Student: The target is a PAS domain-containing protein from Microvirga.

Its sequence is: MTASYSLPDPLEPDLARLHAYWKDLIRGENSMPFSDDIDIAGLSALANRIVLLQAFDDPRRFRFEHAGESVAARAGAHLQGAFVDEVGQQPPLEGLMEQCVATVGSRAPTYYRSPATGREESYARLLLPTWGDGRVGLLLGAVVPLSGKAS

The starting minibinder is: SERARLKREANQFRWELLLKIRKQLREIRNLIDETDDPETIARGRQLIEAFREVQRNLEKAALDQDAFIDNPEIKRSLEEAFDEVRQAFEELRN

Computed backbone of the complex, before any changes:
Amino acid sequence: MTASYSLPDPLEPDLARLHAYWKDLIRGENSMPFSDDIDIAGLSALANRIVLLQAFDDPRRFRFEHAGESVAARAGAHLQGAFVDEVGQQPPLEGLMEQCVATVGSRAPTYYRSPATGREESYARLLLPTWGDGRVGLLLGAVVPLSGKAS
Amino acid sequence: SERARLKREANQFRWELLLKIRKQLREIRNLIDETDDPETIARGRQLIEAFREVQRNLEKAALDQDAFIDNPEIKRSLEEAFDEVRQAFEELRN
Repeated sequence: MTASYSLPDPLEPDLARLHAYWKDLIRGENSMPFSDDIDIAGLSALANRIVLLQAFDDPRRFRFEHAGESVAARAGAHLQGAFVDEVGQQPPLEGLMEQCVATVGSRAPTYYRSPATGREESYARLLLPTWGDGRVGLLLGAVVPLSGKAS
Repeated sequence: SERARLKREANQFRWELLLKIRKQLREIRNLIDETDDPETIARGRQLIEAFREVQRNLEKAALDQDAFIDNPEIKRSLEEAFDEVRQAFEELRN
């Protein structure tokens, strides 16, 4: 394994809010919510930072269904409809394919923090699995900046 | 370009239809969780499977966007299938 995706305690505020939203949607004793319970219109405060990724098992690929405006702007790319394996590895997309694979495989939340380089803004990315049609079919995530307000 | 525009329109169509499908699925699950009537539960599960089939076909269309763009009958078929299942769910709720 190339990286640990353990969630820090505490999570950044916007990621903590998304994680709590995801946990609150879990029905009964399931380990994750159904994809169909996700309603990003109800997450308007986070809207610019949200990503939704379709997960495909064969071949193993991930495709942006939705990417919030700040995510797309930082990537310098139009992301909706693009496959993760076809986009660049520039922030905030670094290591995204590997994190997606880990999230599907573990069926649990994953967290990635970009390396601090001193000259570039850091970011954190949370991915949360959701269930549909007998598998993890959709990943709910968000990207937040970590620079400038670390105090 | 015309091809880039068609791709953006295809992505937007599939996104909007997925949102509609998820909304229907959420409402059916709410109905199932709120009732003890076994006939309603069984019919609700049949409708969930019907919407999942539309969703699977929509996902296949996303894997081969060129085929989707070049075959407008796929879009029409998805719309018709969604409307049919939506009408069946409306009948269950009434």

All structures and outcomes here are computed predictions, and none has been measured in an experiment.

How does a mutant with R26Q and R29H fare?

Tutor: It is about level with the start, which remains the baseline. Both edits sit in the binder's first helix. Gln26 still touches the target's Asp37 but loses arginine's hydrogen bond to the Asp36 backbone. His29 stays against the target's Phe34, leaves Arg27, and trades a salt bridge with Asp36 for a hydrogen bond. This acidic patch seems to accept neutral polar partners too.

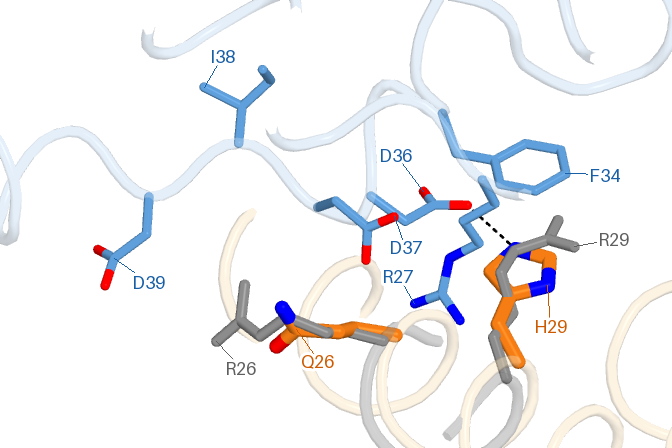
R29H and R26Q near the target's Arg27, Phe34, Asp36 and Asp37, with old side chains gray, new ones orange and target residues blue. The close-ups each come from a single predicted structure, whose polar contacts are dashed; a bond that most other predictions lack is treated as absent in the text.

Student: What about A62I together with E91R?

Tutor: That is a predicted gain, and the mutant becomes the baseline. In the second helix, Ala62 touches only the target's Arg63, whereas Ile62 also reaches Phe56. Nearby, the binder's Glu59 now meets that same ring, and its Leu63 meets the target's Pro59. Meanwhile the binder's Trp15 loses the target's Ile40, Leu52 and His66. Position 91, in the fourth helix, makes no lasting target contact with either side chain. Better hydrophobic packing around Phe56 is the likelier cause, though the edits are not tested separately.

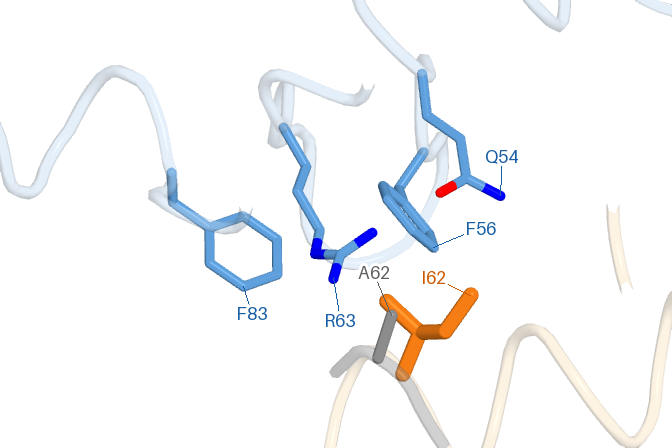
A62I beside the target's Gln54, Phe56, Arg63 and Phe83.

Student: What does R52N do?

Tutor: This mutant is superior by the score, so Asn52 is carried forward. Both side chains lie against the target's Asp133 from the second helix, and elsewhere the backbone of the binder's Arg26 gains a hydrogen bond to the target's Asp36. Arg52 has no salt bridge to give up, which may make its charge dispensable, but the local contacts do not explain the gain.

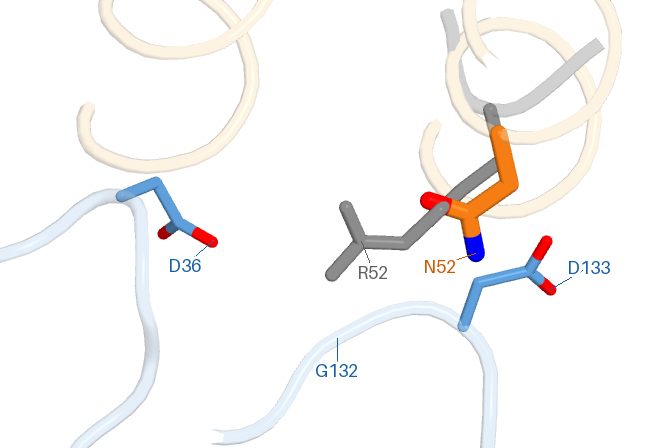
R52N with the target's Asp36, Gly132 and Asp133.

Student: And R14F?

Tutor: Predicted binding is essentially unchanged, and the baseline keeps Arg14. That first-helix arginine sits close to another positive charge, the target's Arg63. Phenylalanine removes the pairing of like charges but only grazes Arg63. Perhaps the repulsion costs little, and the ring finds little to grip.

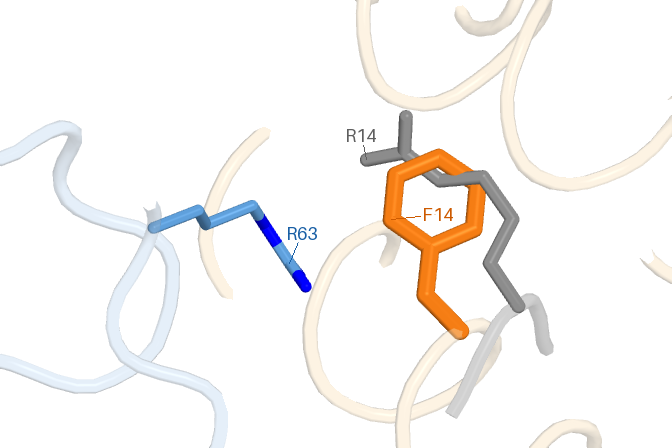
R14F next to the target's Arg63.

Student: What happens with R26Q alone?

Tutor: It ties with the baseline and is not kept. Like arginine, Gln26 rests against the target's Asp36 and hydrogen-bonds to it through the binder's backbone. It loses the bond to Asp36's own backbone and forms one to Asp37, plausibly an even exchange.

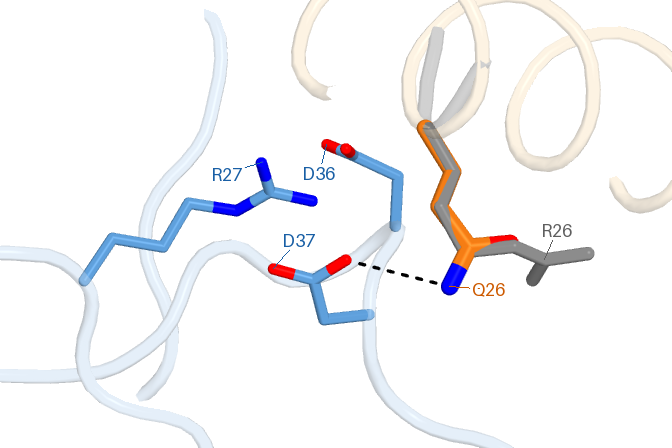
R26Q among the target's Arg27, Asp36 and Asp37.

Student: How does W15L compare?

Tutor: It is predicted to bind more tightly and becomes the baseline. By this stage Trp15, in the first helix, touches only the target's Glu65, and leucine preserves that contact. The binder's Asn11 also gains a hydrogen bond to the target's Gln80. One reading is that the bulky indole adds little, while a smaller side chain lets this end of the helix settle better.

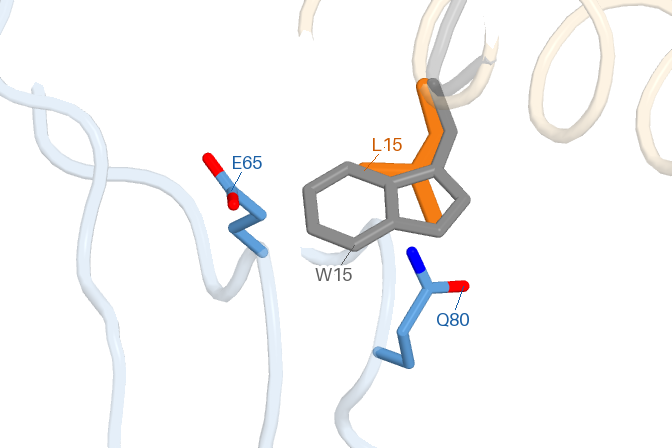
W15L with the target's Glu65 and Gln80.

Student: What comes of D33E?

Tutor: There is no clear predicted change, so Asp33 stays. Either acid forms a salt bridge from the first helix to the target's Arg27. The longer glutamate also lies against that arginine, but the charge pairing appears to work at either length.

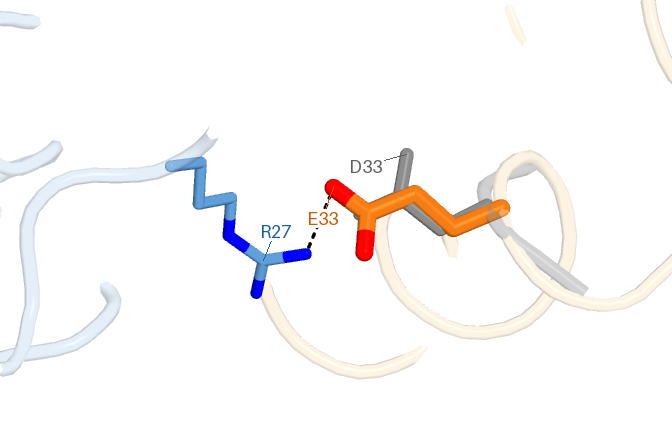
D33E beside the target's Arg27.

Student: Suppose L19E and L63Y come together?

Tutor: The pair is a predicted loss, and neither is kept. In the second helix, Leu63 nestles against the target's Phe56, Pro59 and Phe83. Tyrosine keeps both rings and hydrogen-bonds to the target's Arg61, but loses Pro59. In the first helix, Leu19 just brushes the target's Glu65, while Glu19 has no stable contact.

The effects spread. The binder's Arg14 and Glu59 gain hydrogen bonds to the target's Gln54, and its Leu15 reaches the target's Gln80. However, Asn11 loses its bonds to the target's Arg63 and Gln80, and Arg22 leaves the target's Leu138. The larger tyrosine may shift the binder, or the new acid may be unwelcome near Glu65; this mutant cannot separate the two.

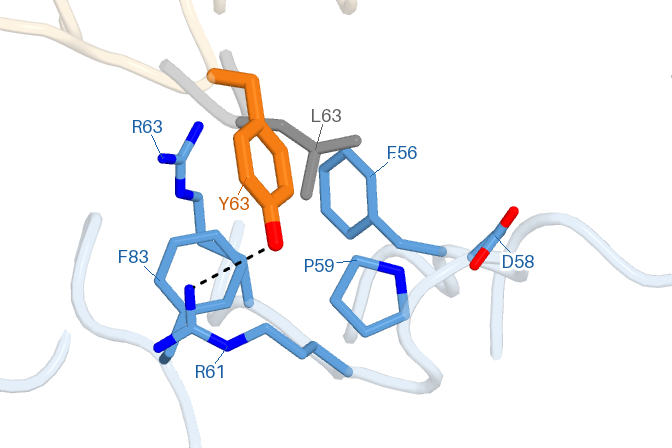
L63Y amid the target's Phe56, Pro59, Arg61 and Phe83.

Student: Where does N11S land?

Tutor: About even by the score, leaving the baseline as it is. Asn11, in the first helix, hydrogen-bonds to the target's Arg63 and Gln80. The shorter serine holds only Arg63, which suggests that the Gln80 bond is worth little by itself.

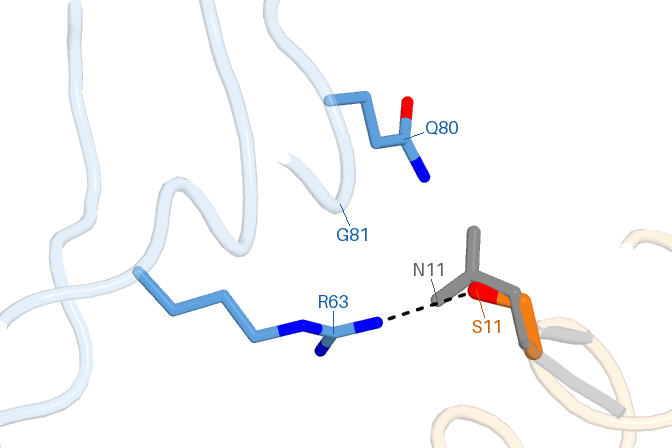
N11S near the target's Arg63, Gln80 and Gly81.

Student: And L63Y paired with R29K?

Tutor: That mutant is predicted to bind far more weakly, so the baseline stands. Tyr63 again loses the target's Pro59, this time with no bond to Arg61. Lys29 keeps the salt bridge to the target's Asp36 and the contact with Phe34, but lacks arginine's packing against Arg27 and Asp36. Once more the binder's Asn11 loses its hydrogen bonds and its Arg22 leaves the target's Leu138.

Those recurring losses cast suspicion on tyrosine. Giving up arginine's broad, flat tip may add to the damage, although histidine at 29 is tolerated in the first mutant, and neither edit here is isolated.

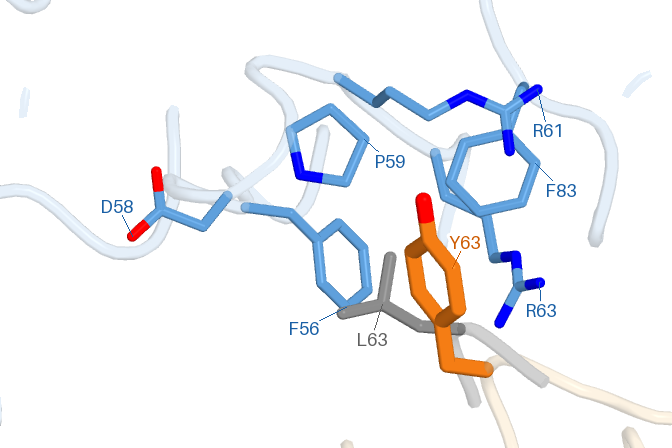
L63Y with the target's Phe56, Pro59, Arg61 and Phe83.

Student: What is the result for N52Y?

Tutor: A draw by the score, and Asn52 remains. Tyrosine keeps the contact with the target's Asp133, adds a hydrogen bond to its backbone and reaches Gly132. Extra contacts on this loop bring no evident benefit, perhaps because holding a large side chain still has its own cost.

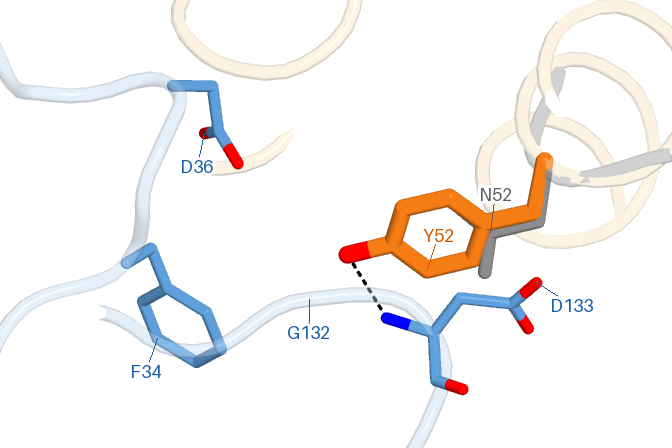
N52Y alongside the target's Phe34, Asp36, Gly132 and Asp133.

Student: How about R22H?

Tutor: It is inferior by the score and is dropped. From the first helix, Arg22 lies against the target's Asp36 and Leu138 and forms a salt bridge with Glu65. Histidine touches Ser35 and Asp36, losing both Leu138 and the bridge. The binder's Asn11 also loses its bond to the target's Gln80. A short, mostly neutral ring probably cannot replace arginine's reach and charge.

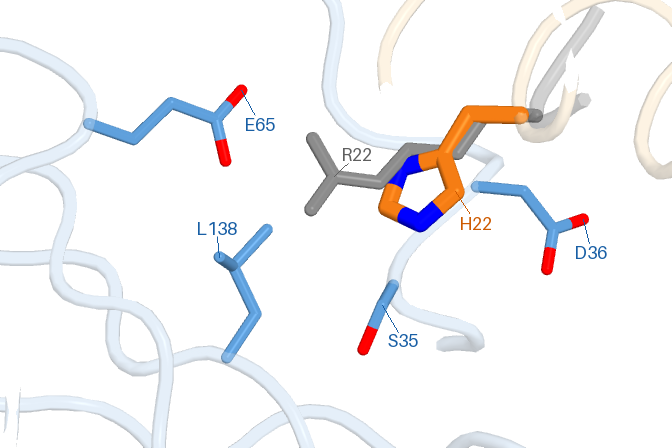
R22H with the target's Ser35, Asp36, Glu65 and Leu138.

Student: What do L25R and E53Q do together?

Tutor: They leave predicted affinity about where it is, and neither is adopted. Leu25, in the first helix, touches the target's Asp36, and arginine adds a salt bridge to it. However, the binder's Arg29 and Arg56 lose their packing against the target's Asp36 and Asp133, respectively, which may cancel the benefit. Position 53, in the second helix, has no persistent target contact before or after.

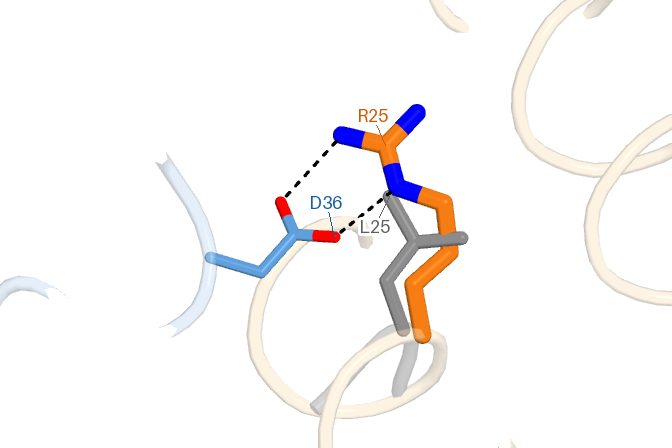
L25R next to the target's Asp36.

Student: What does I62M give?

Tutor: A predicted loss, so Ile62 stays. Isoleucine contacts the target's Phe56 and Arg63. Methionine keeps Phe56 but exchanges Arg63 for Gln54, and the bond from the binder's Asn11 to the target's Gln80 disappears. Both side chains are hydrophobic, so shape seems to matter: the branched, stiffer isoleucine may fit better than a flexible chain.

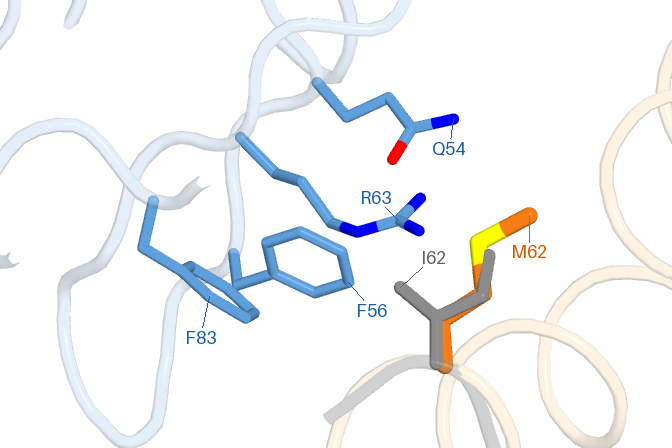
I62M among the target's Gln54, Phe56, Arg63 and Phe83.

Student: And L18F with R26M?

Tutor: Weaker binding is predicted, and the baseline is retained. In the first helix, Leu18 only skims the target's Gln54 and Glu65, while phenylalanine presses against both and Leu138. Met26 still touches the target's Asp36 and Asp37 but lacks the backbone hydrogen bond to Asp36. The binder's Arg22 gains bonds to the target's backbone at Ser35 and Ile38, while Asn11 loses the target's Gln80 and Arg56 loses its packing against the target's Asp133. The ring may crowd the interface, or methionine may suit the acidic patch poorly; the cause is unresolved.

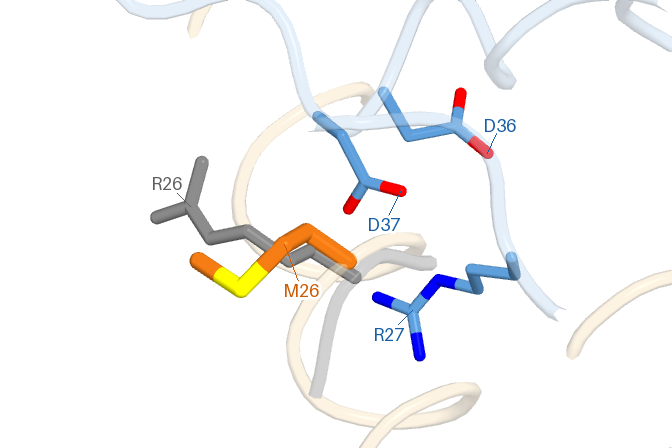
R26M near the target's Arg27, Asp36 and Asp37.

Student: How does R26N fare?

Tutor: It is comparable by the score, so Arg26 remains. Asparagine keeps the packing and backbone hydrogen bond with the target's Asp36 and hydrogen-bonds to Asp37. The backbone of the binder's Arg29 also gains a bond to the target's Arg27. As with glutamine, a neutral polar side chain appears sufficient.

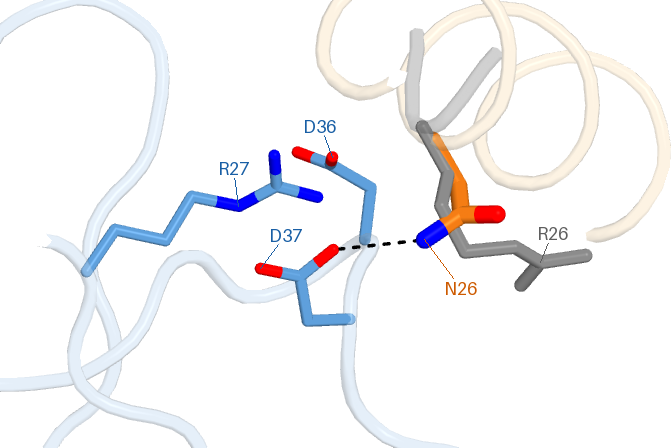
R26N beside the target's Arg27, Asp36 and Asp37.

Student: What about L25R by itself?

Tutor: Neither a predicted gain nor a loss, and Leu25 stays. Arginine again adds a salt bridge to the target's Asp36, while the binder's Arg29 and Arg56 lose the same packing as before. That trade therefore does not need E53Q. Since Asp36 already pairs with the binder's Arg29, another arginine may simply compete for it.

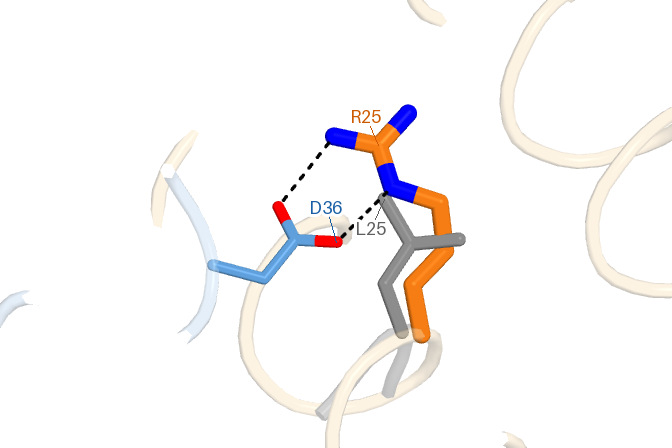
L25R with the target's Asp36.

Student: Which design is best overall?

Tutor: The one carrying W15L, R52N, A62I and E91R. It is predicted to bind far more tightly than the start, and its interface is modelled with confidence.

Its sequence is: SERARLKREANQFRLELLLKIRKQLREIRNLIDETDDPETIARGRQLIEAFNEVQRNLEKAILDQDAFIDNPEIKRSLEEAFDEVRQAFERLRN

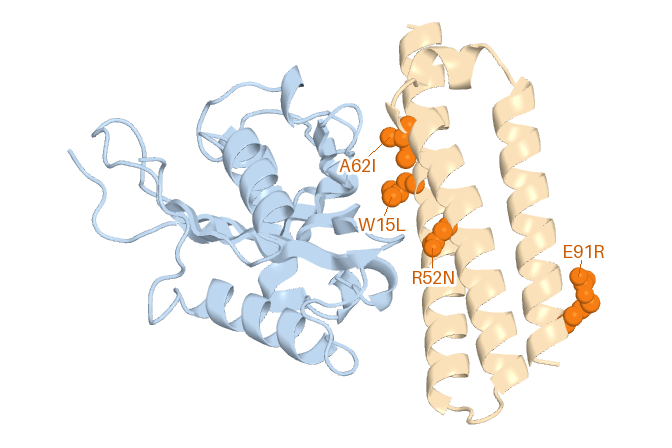
The whole final complex, with the target pale blue, the binder pale orange and side chains that differ from the start as orange spheres.

Student: So what does this target want from a binder?

Tutor: The predictions favor compact aliphatic side chains on the second helix, Ile62 and Leu63, against the target's patch of Phe56, Pro59 and Phe83. On the first helix, they favor a long, positive Arg22 reaching the target's Glu65, and leucine over tryptophan at 15. Salt bridges from the binder's Arg29, Asp33, Arg56 and Glu59 meet the target's Asp36, Arg27, Asp133 and Arg135, respectively, though their individual worth is not established.

Other binder positions allow choice: arginine or an amide at 26, either acid at 33, asparagine or serine at 11, and asparagine or tyrosine rather than arginine at 52. The predictions argue against histidine at 22 and methionine at 62. They also disfavor both pairs containing L63Y, and L18F with R26M. Added contacts alone are a poor guide, because a larger side chain can make new ones while others are lost across the interface.